How can a small protein cover a helical surface where greasy leucine and valine side chains lie among glutamates, glutamines and a histidine? Burying nonpolar groups is favorable, but polar groups that lose their water need new partners. This site on a phage gp6-like head-tail connector protein poses that problem for a 70-residue helical minibinder.

Target sequence: MALPEGLLEAVKNYLDITWEDPAGDEKLSGIIARGIKYVDGIAGAEMDYTVEDKPRELLFDYCRYARSNALDEFQKNYLHELLTLQLNQEVASYEAANTDIQ

Starting binder: PTAMERILAKMDVMIQQLKSGKKLTMRSIARGIARAIVGSGENSKAILNDPVFEKKLRQVRAALNVAEAQ

The two are predicted to dock like this:
């Protein structure tokens, strides 16, 4: 599974993982991949996780919750942020369609 | 009524629908609000960043959270 350049290391830094653990890195890479699919699914589009913006923040917190076996709490705690992301993407989508009409 | 007033009224309808037990998904809510914002002809960023709109959106989120717990 190929992740965006530098993303694994950025998530490891966020989670304070400073030791060598190749098996742990593989496990975390899987969590990151699932988190990307989750956040992209909410947005309805592929987000850019290499920029410091809301999708990256959501992904990092998704990973934190997943590692703590608390993923069922992630959606509850971030419902406002997830709704806002989805709203912003829907606005952008409708604006693109209206520009084509104008 | 102003464009903001029409958008807020639509969001109030959604809140009442959720409180009455209608199964609205997060995506259907987002689509409905987005359509109202863009269809208003106003600057979408101005509406999205307006504190009155933000307050109403928190109310919609709260209603959705309660409805999903049922």
């Amino acid at each position: 599974m190929a992740l965006p350049e530098g993303l694994l290391e950025a998530v490891k830094n966020y989670l304070d993982i400073t030791w060598e653990d190749p098996a742990g890195d593989e496990k975390l890479s899987g969590i990151i991949a699932r988190g990307i699919k989750y956040v992209d699914g909410i947005a309805g589009a592929e987000m850019d996780y290499t920029v410091e913006d809301k999708p990256r923040e959501l992904l990092f917190d998704y990973c934190r919750y997943a590692r703590s076996n608390a993923l069922d709490e992630f959606q509850k705690n971030y419902l406002h942020e997830l709704l806002t992301l989805q709203l912003n993407q829907e606005v952008a989508s409708y604006e693109a369609a209206n520009t084509d009409i104008q | 009524p102003t464009a903001m007033e029409r958008i807020l009224a639509k969001m109030d309808v959604m809140i009442q629908q959720l409180k009455s037990g209608k199964k609205l998904t997060m995506r259907s809510i987002a689509r409905g609000i987005a359509r109202a914002i863009v269809g208003s002809g106003e600057n979408s960023k101005a509406i999205l960043n307006d504190p009155v709109f933000e307050k109403k959106l928190r109310q919609v989120r709260a209603a959705l959270n309660v409805a999903e717990a049922q």

All structures and binding outcomes here are predictions from modelling, not measurements. Each variant alters the current lead, which is the starting binder until a better design replaces it.

What does arginine in place of Val38 do? This valine, on the binder's second helix, rests against target Val91, Tyr94 and Glu95.

Result: Predicted binding is weaker. Arginine keeps target Tyr94 and reaches Asn98 but leaves Val91 and Glu95, suggesting that a long side chain overshoots this patch.

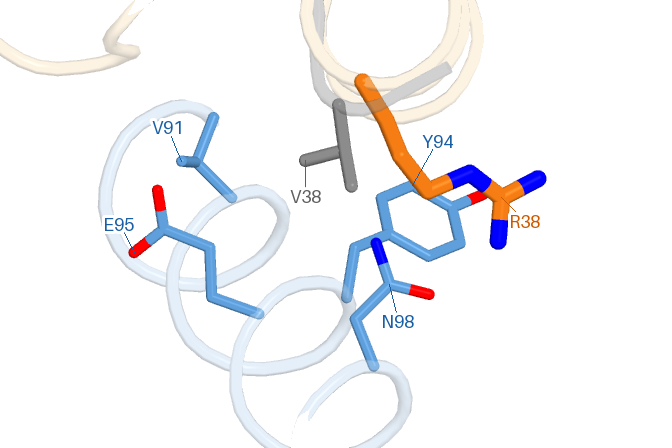
Arginine in place of Val38 near target Val91, Tyr94 and Asn98, with the old side chain gray, the new orange and target residues blue. Dashes in these pictures mark polar contacts in a single prediction; a bond that most other predictions lack is treated as absent in the text.

How does leucine in place of Val38 fare against the same three target residues?

Result: It ranks worse. Leucine touches all three, but binder Arg27 loses its salt bridge to target Glu90. Nonpolar character alone seems insufficient, and valine's compact shape may matter.

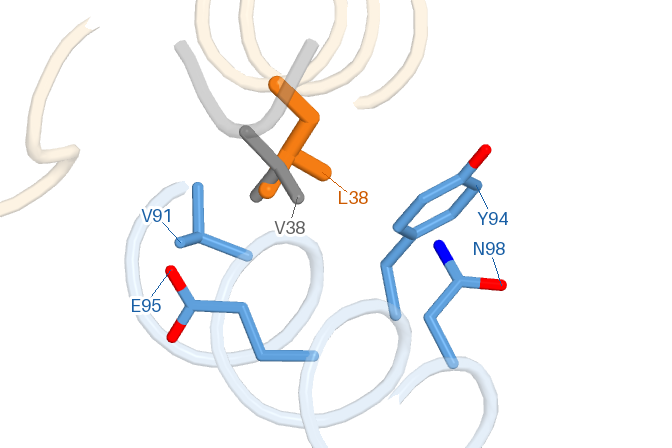
Leucine in place of Val38, near target Val91, Tyr94 and Glu95.

What about isoleucine in place of Met26 and histidine in place of Arg58? Met26, on the second helix, touches target Ile42, Leu82, Leu83 and Gln86; Arg58, on the fourth, meets target His80.

Result: The pair is predicted to be deleterious. Histidine keeps target His80, while isoleucine trades Ile42 for Leu79, and binder Ile29 gains target Leu83. Methionine's reach may be missed, though either substitution could be responsible.

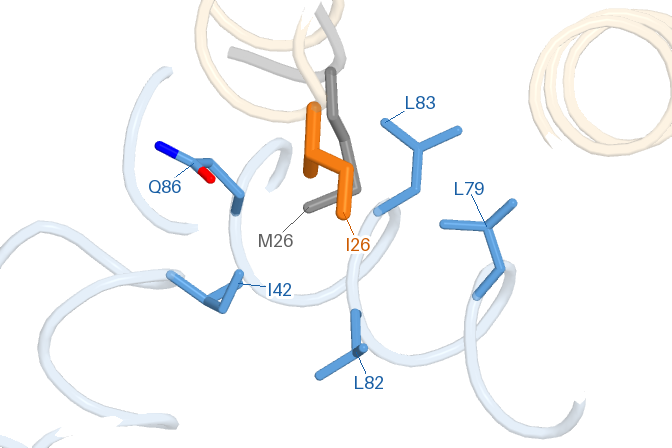
Isoleucine in place of Met26, near target Ile42, Leu79 and Leu82.

What follows from valine in place of Arg35 and tyrosine in place of Val38? Both original residues touch target Tyr94, to which Arg35 also hydrogen-bonds.

Result: Predicted binding is much weaker. Both replacements touch Tyr94, but the hydrogen bond disappears, and the new tyrosine exchanges target Val91 for Asn98. Both losses may contribute.

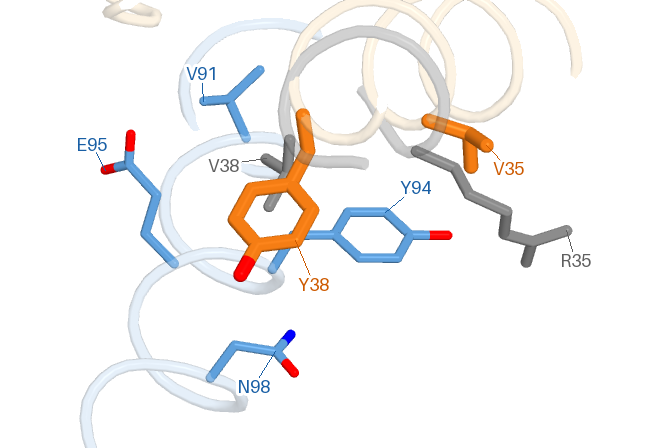
Valine in place of Arg35 and tyrosine in place of Val38, near target Val91 and Tyr94.

How do lysines in place of Arg35 and Val38 affect that same patch around target Tyr94?

Result: The predicted effect is negative. Each lysine touches only Tyr94, with no hydrogen bond. Neither pairs with target Glu95, so a nearby opposite charge does not guarantee a salt bridge.

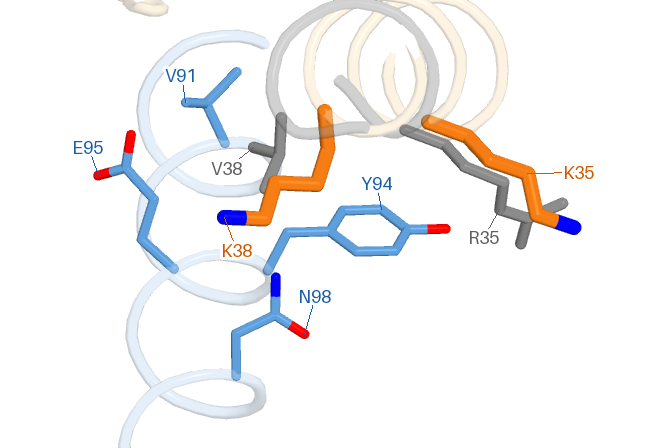
Lysines in place of Arg35 and Val38, near target Tyr94 and Glu95.

What happens with tyrosine in place of Ala30, a second-helix residue lying against target Gln86 and Leu87?

Result: The variant ranks worse. Tyrosine adds packing and a backbone hydrogen bond at target Leu83, and binder Arg61 gains hydrogen bonds too. However, binder Met26 loses target Ile42, Leu82 and Leu83. The ring probably displaces packing worth more than it adds.

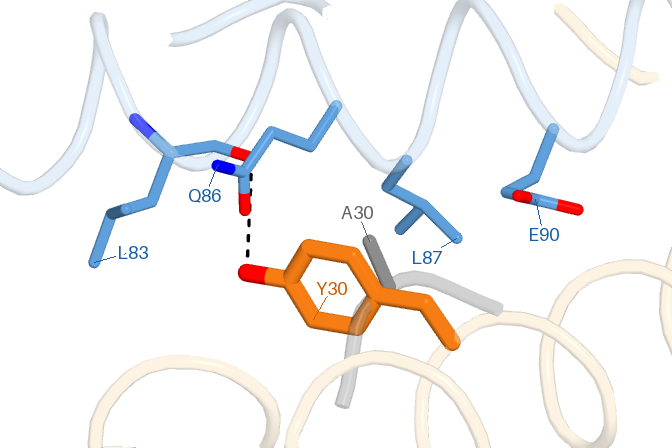
Tyrosine in place of Ala30, near target Leu83, Gln86 and Leu87.

What comes of lysine in place of Arg31 and glutamate in place of Ala62? Arg31, on the second helix, forms a salt bridge with target Glu90; Ala62, on the fourth, has no lasting target contact.

Result: The pair is predicted to be neutral and is not kept. Lysine touches Glu90 without the bridge, and the new glutamate finds no target partner. This particular bridge appears dispensable.

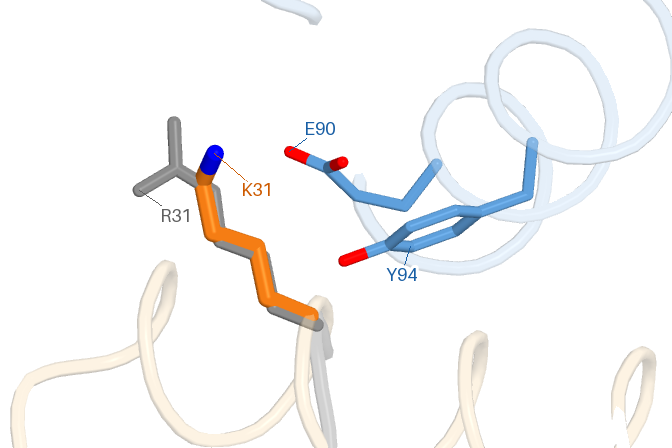
Lysine in place of Arg31, near target Glu90 and Tyr94.

On the fourth helix, what do tyrosine in place of Leu64 and histidine in place of Glu68 change? Leu64 touches target Leu79, while Glu68 has no regular partner on the target.

Result: Predicted binding weakens. Tyrosine retains Leu79 and histidine stays unengaged, but binder Asn65 loses target Leu79 and binder Met26 loses target Gln86. The bulkier tyrosine may unsettle its neighbors, although it is not tested alone.

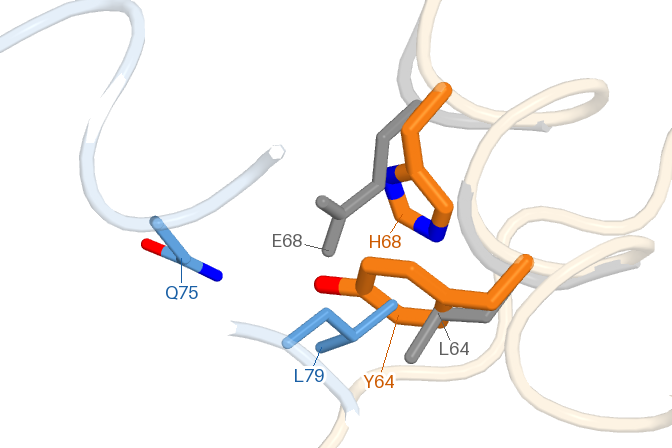
Tyrosine in place of Leu64 and histidine in place of Glu68, near target Gln75 and Leu79.

What does methionine in place of Glu68 do at that same unengaged position?

Result: The substitution is predicted to be beneficial, and this variant becomes the current lead. Methionine reaches target Gln75 and Leu79. Its flexible, nonpolar chain probably covers the leucine in a way that charged glutamate cannot.

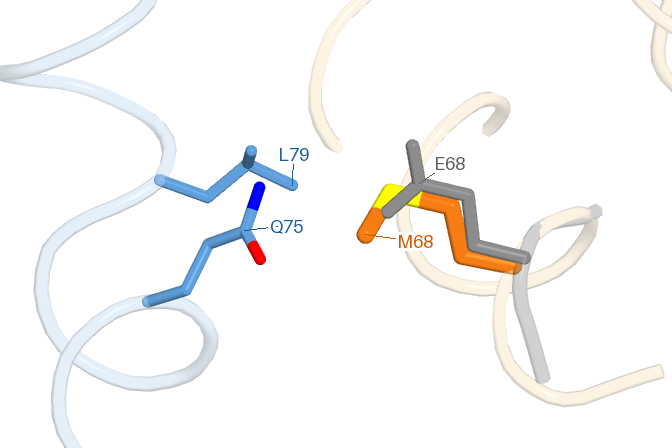
Methionine in place of Glu68, near target Gln75 and Leu79.

How do aspartate in place of Leu48 and isoleucine in place of Arg58 fare? Leu48, on the third helix, covers target Leu87 and Val91; Arg58 now only grazes target His80.

Result: The variant ranks far worse. Aspartate merely brushes target Asn88, and isoleucine makes no sustained contact. Replacing nonpolar packing with a charge is the likelier cause, though the two effects are not separated.

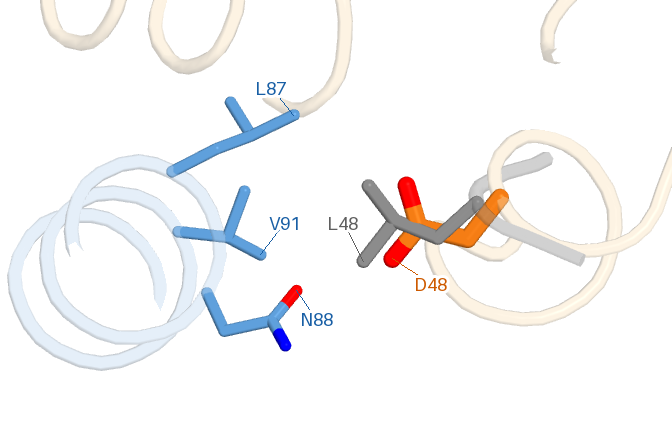
Aspartate in place of Leu48, near target Leu87, Asn88 and Val91.

What about asparagine in place of Ser20 and serine in place of Arg61? Ser20, on the first helix, lies outside the interface; Arg61, on the fourth, leans on target Leu79 and His80.

Result: Predicted binding is much stronger, and both substitutions join Met68 in the current lead. Asn20 remains outside the interface, while Ser61 hydrogen-bonds to target His80. Binder Ile29 and Leu57 gain target Leu83 and Thr84, respectively, and binder Asn65 hydrogen-bonds to the backbone of target Lys76. The small serine may let the helices settle closer, but its contribution is not isolated.

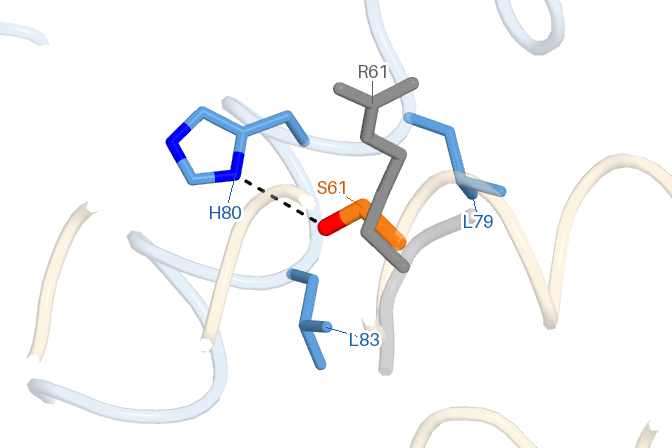
Serine in place of Arg61, near target Leu79, His80 and Leu83.

What follows from tryptophan in place of Ser61 and leucine in place of Asn65, the residues hydrogen-bonded to target His80 and Lys76?

Result: The predicted effect is strongly negative. Tryptophan touches target Leu79, His80 and Leu83, and leucine touches Leu79, but both hydrogen bonds vanish. Binder Ile29, Leu57 and Met68 also lose contacts, consistent with added bulk wedging the surfaces apart.

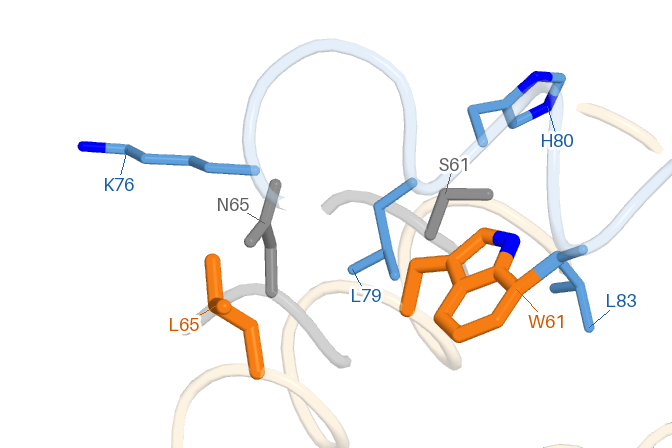
Tryptophan in place of Ser61 and leucine in place of Asn65, near target Lys76, Leu79 and His80.

How does arginine in place of Ala30 behave beside target Gln86 and Leu87?

Result: It ranks far worse. Arginine forms a salt bridge with target Glu90, but binder Arg27 loses its hydrogen bonds to target Gly41 and Gln86. As with tyrosine here, a large side chain seems to disrupt a neighbor.

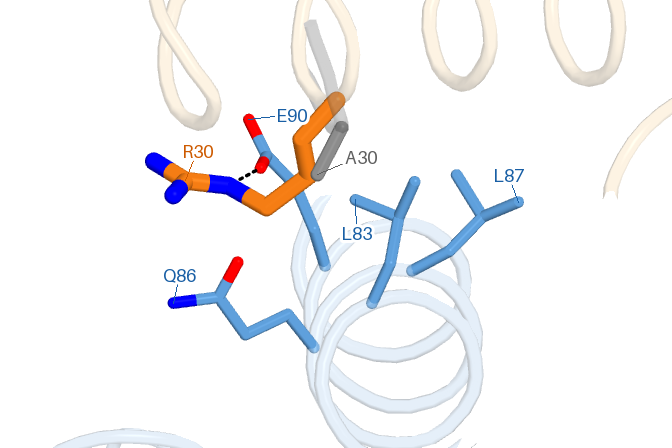
Arginine in place of Ala30, near target Gln86, Leu87 and Glu90.

What about valine in place of Ala30 and tryptophan in place of Arg35? The alanine meets target Gln86 and Leu87, and the arginine now simply rests on target Tyr94.

Result: Predicted binding is essentially unchanged, and the current lead stands. Tryptophan keeps Tyr94 and valine adds target Leu83 and Glu90, while binder Arg27 loses two hydrogen bonds and binder Ile29 loses its contact. Gains and losses may cancel.

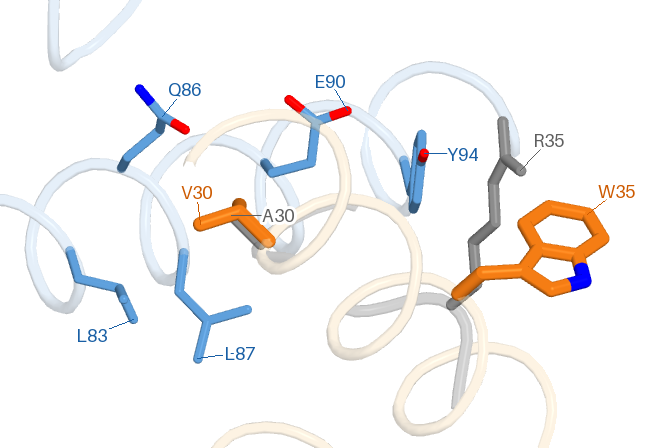
Valine in place of Ala30 and tryptophan in place of Arg35, near target Gln86, Leu87 and Tyr94.

What does lysine in place of Leu57 do? This fourth-helix leucine touches target His80, Leu83, Thr84 and Leu87.

Result: The substitution is predicted to be neutral and is not carried forward. Lysine gives up both target leucines, and binder Ile29 loses its contact. New hydrogen bonds, from lysine to target Thr84 and from binder Glu54 to target His80, plausibly compensate.

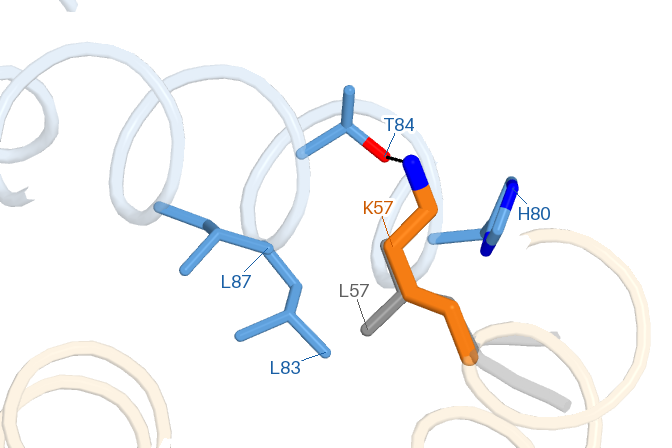
Lysine in place of Leu57, near target His80, Thr84 and Leu87.

How do phenylalanine in place of Met26 and methionine in place of Val38 fare? Met26 spans target Ile42, Leu82, Leu83 and Gln86, while Val38 meets target Val91, Tyr94 and Glu95.

Result: The pair is predicted to be strongly deleterious. Phenylalanine gains target Leu79 but drops Leu83 and Gln86, and the new methionine misses Val91. Binder Met68 loses target Leu79, although binder Glu54 gains a hydrogen bond to target His80. Poorer fit at either position could explain the decline.

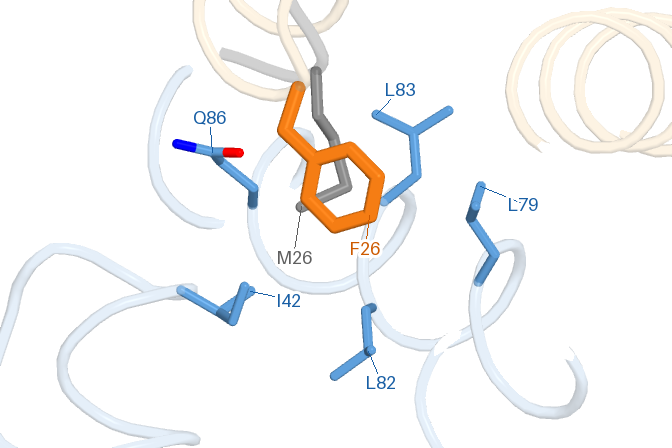
Phenylalanine in place of Met26, near target Ile42, Leu79 and Leu83.

The best design overall carries asparagine in place of Ser20, serine in place of Arg61 and methionine in place of Glu68. Its modelled interface is confident, and its predicted binding is much stronger than the starting binder's.

Final sequence: PTAMERILAKMDVMIQQLKNGKKLTMRSIARGIARAIVGSGENSKAILNDPVFEKKLRQVSAALNVAMAQ

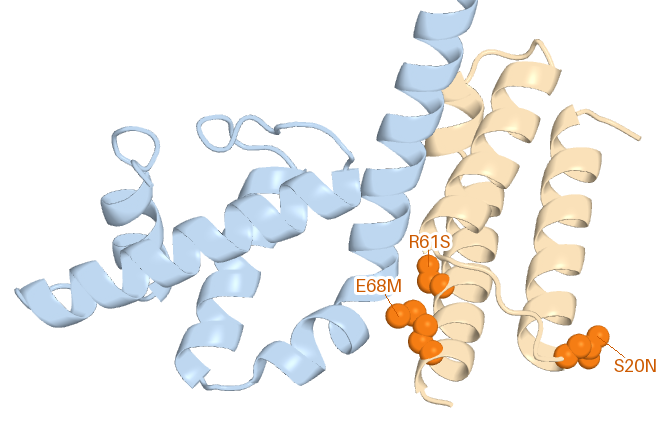
The final complex, with the target pale blue, the binder pale orange and substituted side chains as orange spheres.

The predictions favor well-fitted nonpolar side chains along the target helix: binder Met26 at target Leu82 and Leu83, binder Leu48 over target Leu87 and Val91, a compact valine at binder position 38, and binder Leu64 and Met68 at target Leu79. They also favor small residues at binder positions 30 and 61, and designs that keep the hydrogen bonds of binder Arg27, Ser61 and Asn65. Binder positions 31, 35 and 57 appear more tolerant. The changes to avoid, by these predictions, are larger residues at 38, bulk at 30, and probably bulk at 61 or charge at 48. A new contact is of little use when it costs a neighbor better ones.